Editing an antibody Fv against guanylate kinase

The target is guanylate kinase from Coxiellaceae: MDKRQRSHLFVVSAPSGAGKTSLVRALVGELDEIKISISYTTRPLRFGDCSGVDYIFINENQFQQMIRQGALLEHARVHNHHYGTSKTWVLKQLRAKKDVLLEIDWQGARQIRKLFPFAVTIFILPPSMHALRERLMKRHESNNSTGVIQRLSTAHEEIAHYIEYDYLVINDNFKSAVQDLIYIISAVRLQKEVQRMKFTKLLAELLKN

The starting Fv, with each chain numbered sequentially: VH: EVKLHQSGAELVNPGASVKISCKAPGYAQFNPFNEWVKQRPGHGLEWIGEILHGFEGTNYNEKFKDKATFTADTSSNTAYMQLSSLTSDDSAVYYCAKKTFFYWGQGTTVTVSS VL: DIELTQSPSSMYASLGERVTITCKASQDIMAFDNWFQQKPGKSPKTLIYHEDIPFDGVPSRFSGSGSGQDYSLIISSLEFEDMGIYYCLQYVEEPNTFGGGTKLELK

Computed backbone of the complex, before any changes:
Amino acid sequence: MDKRQRSHLFVVSAPSGAGKTSLVRALVGELDEIKISISYTTRPLRFGDCSGVDYIFINENQFQQMIRQGALLEHARVHNHHYGTSKTWVLKQLRAKKDVLLEIDWQGARQIRKLFPFAVTIFILPPSMHALRERLMKRHESNNSTGVIQRLSTAHEEIAHYIEYDYLVINDNFKSAVQDLIYIISAVRLQKEVQRMKFTKLLAELLKN
Amino acid sequence: EVKLHQSGAELVNPGASVKISCKAPGYAQFNPFNEWVKQRPGHGLEWIGEILHGFEGTNYNEKFKDKATFTADTSSNTAYMQLSSLTSDDSAVYYCAKKTFFYWGQGTTVTVSS
Amino acid sequence: DIELTQSPSSMYASLGERVTITCKASQDIMAFDNWFQQKPGKSPKTLIYHEDIPFDGVPSRFSGSGSGQDYSLIISSLEFEDMGIYYCLQYVEEPNTFGGGTKLELK
Repeated sequence: MDKRQRSHLFVVSAPSGAGKTSLVRALVGELDEIKISISYTTRPLRFGDCSGVDYIFINENQFQQMIRQGALLEHARVHNHHYGTSKTWVLKQLRAKKDVLLEIDWQGARQIRKLFPFAVTIFILPPSMHALRERLMKRHESNNSTGVIQRLSTAHEEIAHYIEYDYLVINDNFKSAVQDLIYIISAVRLQKEVQRMKFTKLLAELLKN
Repeated sequence: EVKLHQSGAELVNPGASVKISCKAPGYAQFNPFNEWVKQRPGHGLEWIGEILHGFEGTNYNEKFKDKATFTADTSSNTAYMQLSSLTSDDSAVYYCAKKTFFYWGQGTTVTVSS
Repeated sequence: DIELTQSPSSMYASLGERVTITCKASQDIMAFDNWFQQKPGKSPKTLIYHEDIPFDGVPSRFSGSGSGQDYSLIISSLEFEDMGIYYCLQYVEEPNTFGGGTKLELK
């Protein structure tokens, strides 16, 4: 294999409650040489959260220091909390020939496309607004209908940005949606230019007369 | 290969305005950033700013914020830059670019008569 | 603003010669750099991006290297069609900025 080939950067976005995190975890469990970037956040740790697994939880002052130091590849404010992606970690993985997957919103996706114009961007959709409502209610067993209505309105705004993405995946059947993500990543890895760099010696031998 | 097509050369009077267009082919419409660059002889390349197609975000280089105005028509996949209050210092070739400067238009020469 | 200083500003070189053009940034640009070639009367064309990745169709004689603040474009064996002006660009931080250019002429 030609070790000069750089790896790929994947971006996955979804409205809250569309099942993005579960799909991404299942995806990386099935593919080799792909890593998920763990985001920094100023959101308070919730019950069931695990620092270093779900997010790296920091305070507002620490987040602003990371911005001033240029330590973030992208960052966005979502629902009065900041989220950001480590610049150094992502670049280190890509130089180590590992694919990197970013779980970020549409604001972060725009920043990533600017820095990595060939990044592959994927938007995950629920099969219906009804399905999204049901998933949001399950997630918050003490939900009232006003809170769910507010989250559904936010999801509608987020969904409006689907047009900015390279691929759409509908998360109706979980296993099928994981397989769709595997298809996209596998297809990107098989692009002609990727394969040409990988198999330069084979192609030279096959073209001999 | 992505080809960006810019409007033709302009000869204009001092104090006038000019509007330059940049049309991308349909297959490039999903790269939302449209960059603008100025080139004067002996002055190299200067970034003027960018517009985000589809969601009308603009970022201007502070140096050009009172000179340039960006607009876009997403239905025609065309970005525009208007230059106002033209002086001889505005005589230059103006380029549009997309996908973080990987694709360039052919340039539009603007000449401000003295 | 991040300032990019190219060296040399101009040079003469012979066919077959190895040519190196440098670009020094005023701060770390984390390999978010591009190199362009511009021939007279033509628009810039991308050669190398992200330090050392050649764009599609760029001849193998073109390569890049660098890290942090220091980046180079290398032409391993100069050809006649390589005459023109070369620019570096950083796009890690707005405003995006270009180097002053390097004019490459045949000796």

All structures and binding effects here are model predictions, and experiments might show something different.

Candidate 1. We change A to V at position L:31 and P to L at position L:54, and the modelled interaction gets stronger. (H: and L: mark the antibody's heavy and light chains; unprefixed residues are the target's.) L:V31 grazes L91 instead of R95. L:L54 rests against R4 and forms a backbone hydrogen bond with K3, where proline had no stable contact. Replacing proline frees a backbone NH, which may help, though we cannot separate the edits. Both enter the reference, our best design so far.

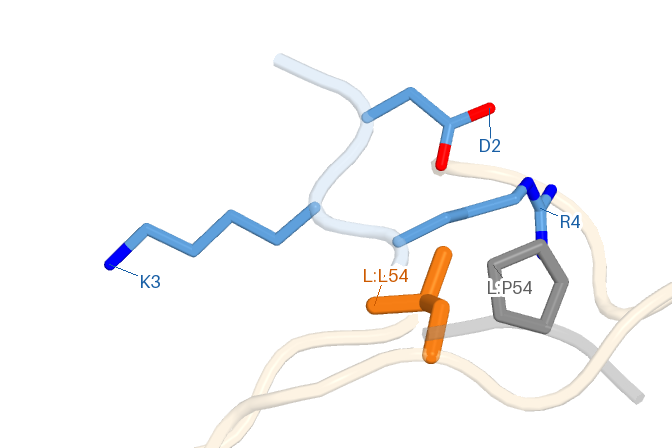
P to L at position L:54 beside D2, K3 and R4, with the old side chain gray, the new one orange and target residues blue. These views use one predicted model apiece and draw its polar contacts as dashes; some don't hold up in repeat predictions, and the text doesn't count them.

Candidate 2. With K to A at position H:99, computed binding goes up. Lysine lay against P117 and F118 and hydrogen-bonded to the P117 backbone, while alanine only brushes P117. However, H:N31 gains hydrogen bonds to the R113 and P117 backbones. Perhaps removing a long, charged side chain lets the neighboring loop settle. We keep the alanine.

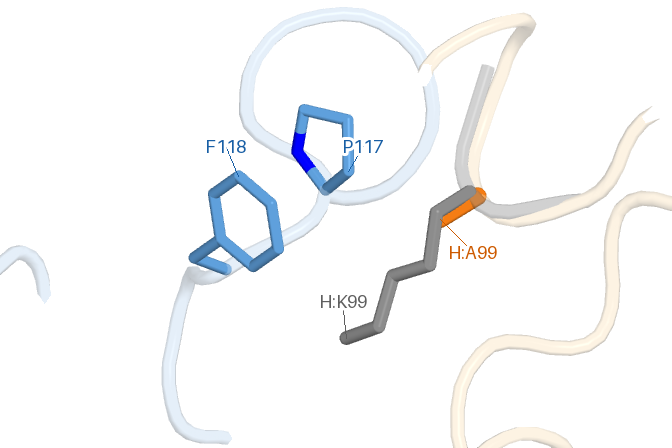
K to A at position H:99, with P117 and F118.

Candidate 3. Changing Y to L at position L:49 is expected to reduce affinity sharply, and the complex can no longer be placed reliably. This framework tyrosine has no persistent target contact in the reference, so contacts do not explain the loss. It may support the adjoining loop.

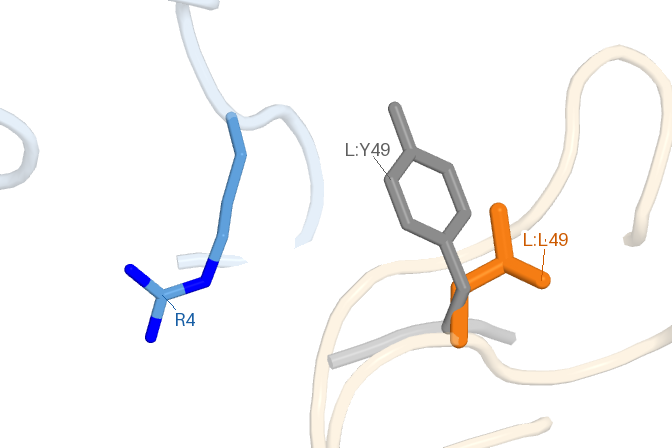
Y to L at position L:49, with R4.

Candidate 4. We pair L to D at position H:52 with I to Y at position L:53, and the modelled interaction gets much weaker. H:52 loses its faint contact with R110. The tyrosine only skims R4, L94 and R95, whereas isoleucine sat against R4. The salt bridge from H:E35 to K114 also goes, although L:E94 forms one. Neither edit can be singled out, and neither is kept.

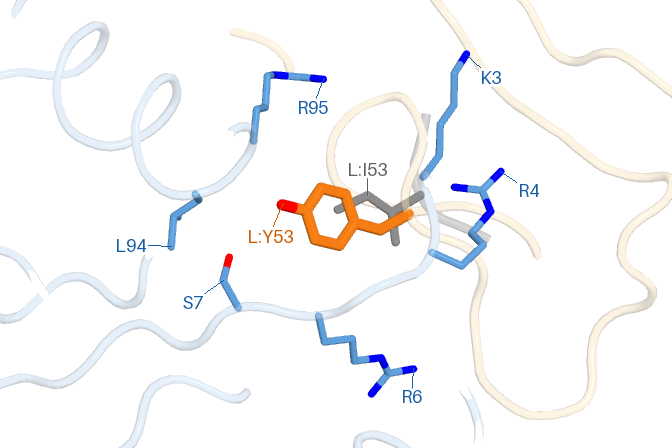
I to Y at position L:53, near K3, R4, R6, L94 and R95.

Candidate 5. Next come M to F at position L:30 and F to Y at position L:55, and computed binding stays about level. L:F30 keeps the K87 contact and adds G70. L:Y55 still meets F118, but the backbone hydrogen bonds from this stretch to K3 and R4 disappear. Gains and losses may cancel, and the reference stands.

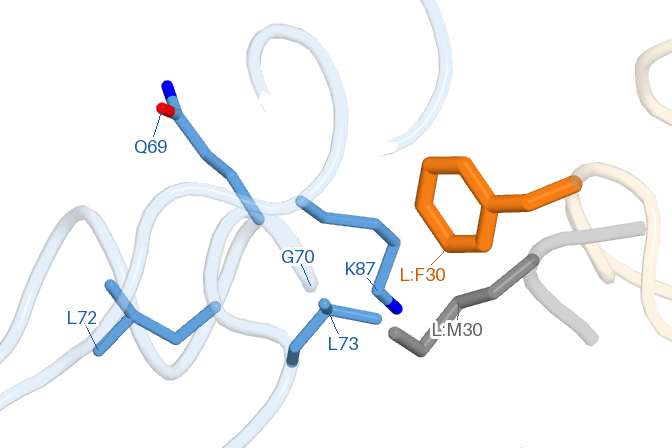
M to F at position L:30, near G70, L73 and K87.

Candidate 6. F to Y at position H:33, with L to Y at position H:52, is expected to leave affinity roughly unchanged. The new tyrosines hydrogen-bond to the R110 backbone and to E164, respectively. Meanwhile, the light chain loses several contacts with R4, possibly offsetting those bonds. We retain the reference.

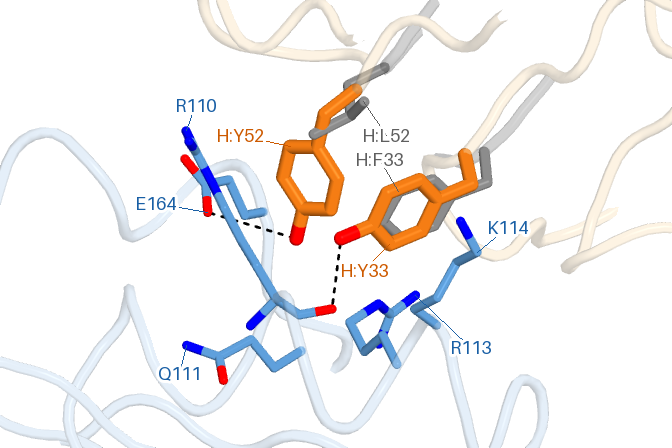
F to Y at position H:33 and L to Y at position H:52, near R110, R113, K114 and E164.

Candidate 7. We combine L to W at position H:52, T to D at position H:100 and F to D at position L:32, and computed binding goes down steeply. No dependable pose emerges. In the reference, H:L52 grazes R110, H:T100 hydrogen-bonds to the K114 backbone, and L:F32 covers L73, L115 and F116. A charge on that hydrophobic patch is plausibly costly, but any of these edits could contribute.

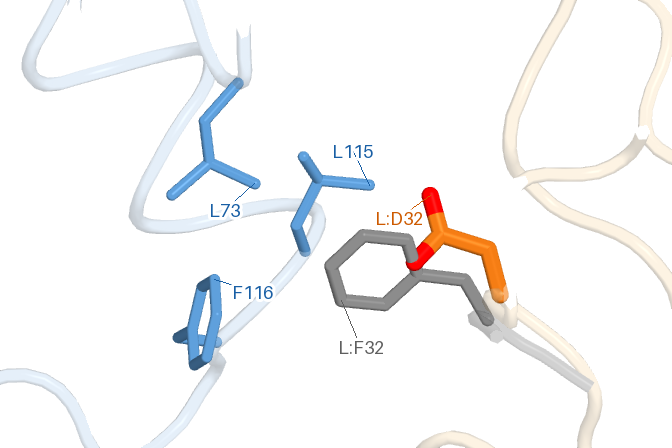
F to D at position L:32, laid onto the reference pose beside L73, L115 and F116.

Candidate 8. On changing P to N at position H:32, the modelled interaction gets stronger. Proline scarcely reached R113, whereas asparagine hydrogen-bonds to the P117 backbone. H:N31 gives up that partner, bonds to the Y165 backbone, and now holds R113 through its own backbone. A small amide seems well suited to this exposed target backbone, and it joins the reference.

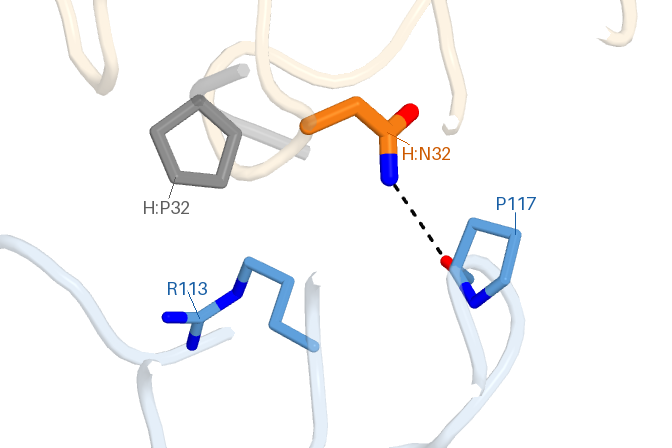
P to N at position H:32, with R113 and P117.

Candidate 9. Together, F to Y at position H:101, Y to W at position H:103 and F to D at position L:32 are expected to reduce affinity greatly. The binding pose becomes uncertain. Previously, H:F101 brushed K114 and H:Y103 leaned on F118. The L:32 aspartate is shared with candidate 7, making it a suspect, though neither candidate isolates it.

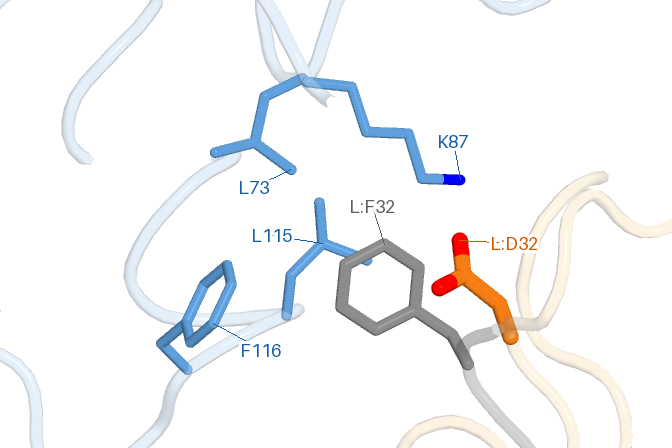
F to D at position L:32, near L73, K87, L115 and F116.

Candidate 10. With N to W at position L:96, computed binding goes down a long way. Asparagine hydrogen-bonded to K114, while tryptophan merely presses against it. K114 also loses H:E35 and H:T100 side-chain contacts, despite gaining L:E94. The large ring probably disrupts the polar pocket around this lysine, so asparagine stays.

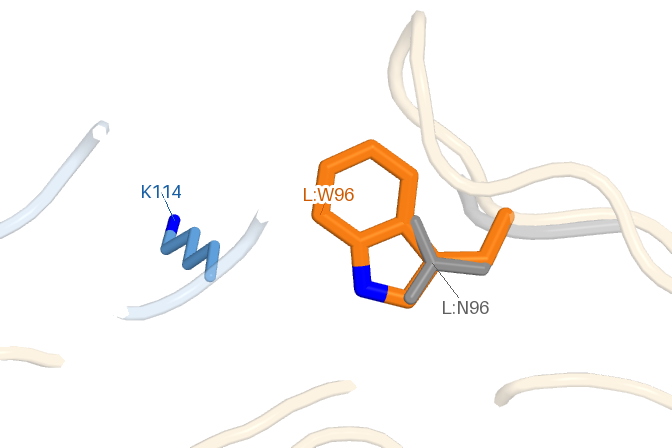
N to W at position L:96, with K114.

Candidate 11. We make F to S at position H:55, M to S at position L:30 and E to G at position L:51, and the modelled interaction gets stronger. H:S55 meets E164, where phenylalanine no longer had a lasting contact. L:S30 still touches K87, and L:G51 gives up a salt bridge to R95. Elsewhere, H:L52 gains E164 and L:V31 settles onto L91. Smaller side chains may allow a closer fit, and all three carry forward as a group.

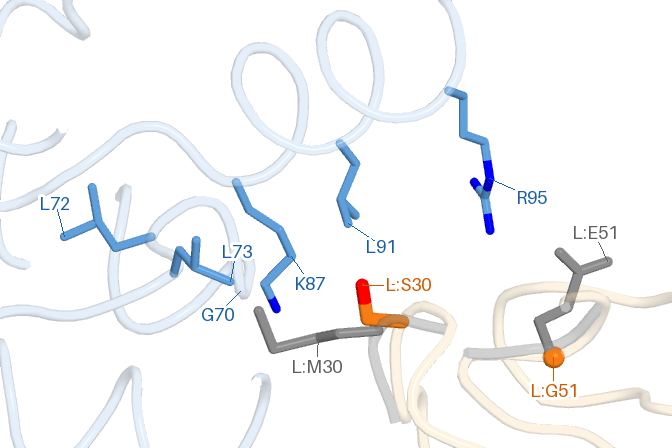
M to S at position L:30 and E to G at position L:51, near L73, K87, L91 and R95.

Candidate 12. Under L to D at position H:52, G to A at position H:54 and F to L at position L:32, the modelled interaction gets far weaker. The aspartate pairs with R113 but sits near the similarly charged E164, and the alanine only grazes I163 and E164. L:L32 keeps L115 while losing L73 and F116. H:N32 loses its P117 bond, and H:E35 its K114 bridge. Poorer hydrophobic coverage is one possible cause, and we discard the set.

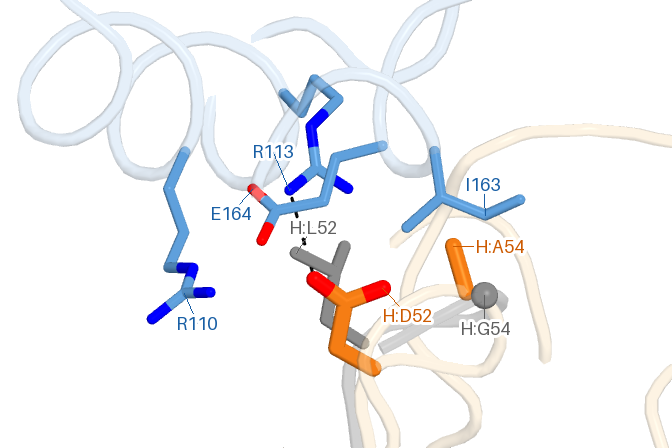
L to D at position H:52 and G to A at position H:54, with R110, R113, I163 and E164.

Candidate 13. Changing G to E at position H:57 leaves computed binding about the same. A faint contact with R110 becomes a salt bridge, and H:S55 hydrogen-bonds to E164. Such pairs may barely repay the cost of shedding water. The reference keeps glycine.

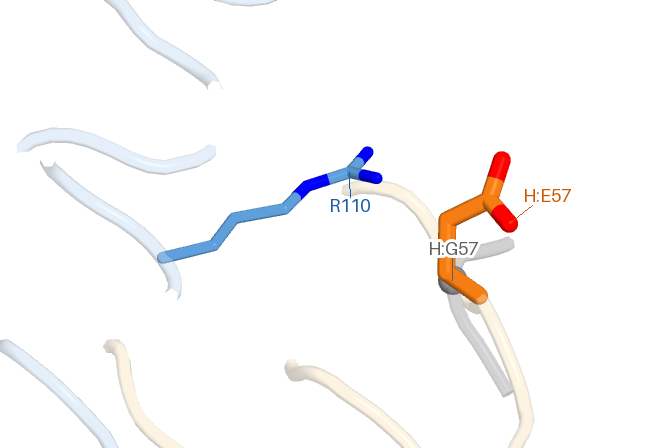
G to E at position H:57, with R110.

Candidate 14. On its own, F to D at position L:32 is expected to reduce affinity. Aspartate finds a salt bridge with K87 but abandons L73, L115 and F116, suggesting that the ring's coverage matters more. The loss is smaller than in candidates 7 and 9, so their other edits probably contributed. Phenylalanine stays.

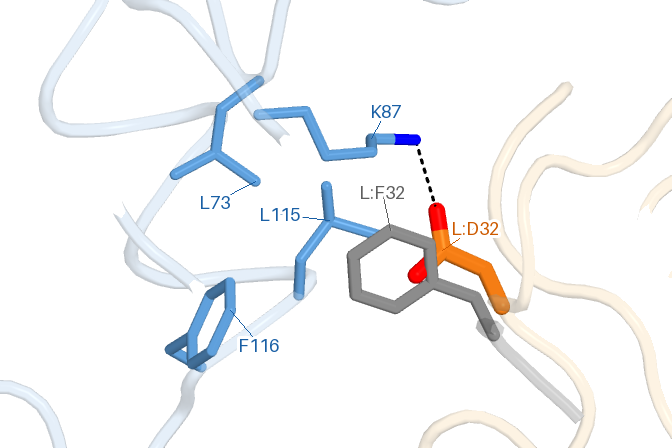
F to D at position L:32, with L73, K87, L115 and F116.

Candidate 15. We change Q to K at position H:29, L to D at position H:52 and G to Y at position H:57, and the modelled interaction holds about steady. The lysine newly brushes D166, and the tyrosine lies against R110. The aspartate bridges to R110 and R113, still close to E164. The H:N32 bond to P117 and the H:E35 bridge to K114 vanish again. So neither those losses nor this aspartate necessarily brings a large drop. The reference is unchanged.

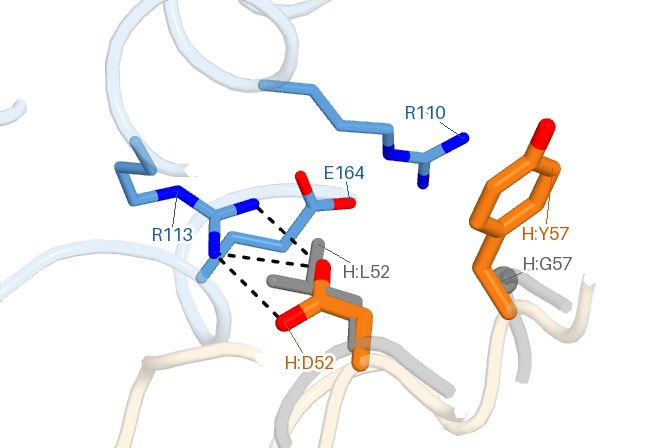
L to D at position H:52 and G to Y at position H:57, with R110, R113 and E164.

Candidate 11 is the best overall, with a confidently modelled interface and computed binding far above the start: VH: EVKLHQSGAELVNPGASVKISCKAPGYAQFNNFNEWVKQRPGHGLEWIGEILHGSEGTNYNEKFKDKATFTADTSSNTAYMQLSSLTSDDSAVYYCAKATFFYWGQGTTVTVSS VL: DIELTQSPSSMYASLGERVTITCKASQDISVFDNWFQQKPGKSPKTLIYHGDILFDGVPSRFSGSGSGQDYSLIISSLEFEDMGIYYCLQYVEEPNTFGGGTKLELK

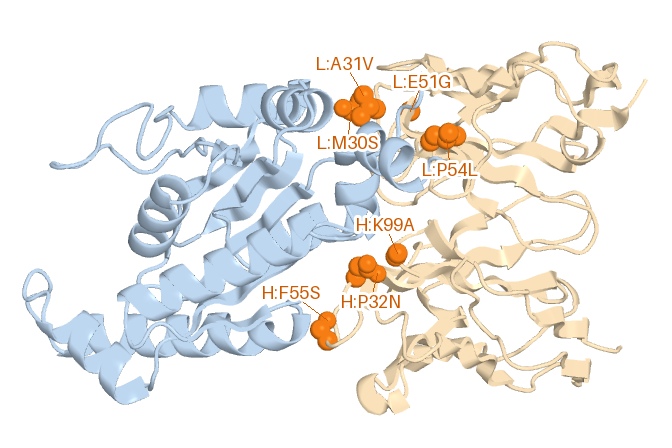
The final complex, with the target pale blue, the binder pale orange and side chains that differ from the start as orange spheres.

What does this target want? The predictions favor an aromatic ring at L:32 over L73, L115 and F116, with H:F102 and H:Y103 against F118. Around K114, they favor acidic H:E35 and H:E50 alongside the small, polar L:N96 and H:T100. Near P117, they prefer a small residue at H:99 and an amide at H:32 that reaches the target backbone. The best design also holds K3 and R4 through L:53 to L:55, and carries small side chains at H:55, L:30 and L:51, though those were only tested together.

The predictions argue against aspartate at L:32, tryptophan at L:96 and leucine in place of L:Y49. Extra salt bridges or hydrogen bonds around R110 and E164 bring no clear predicted gain.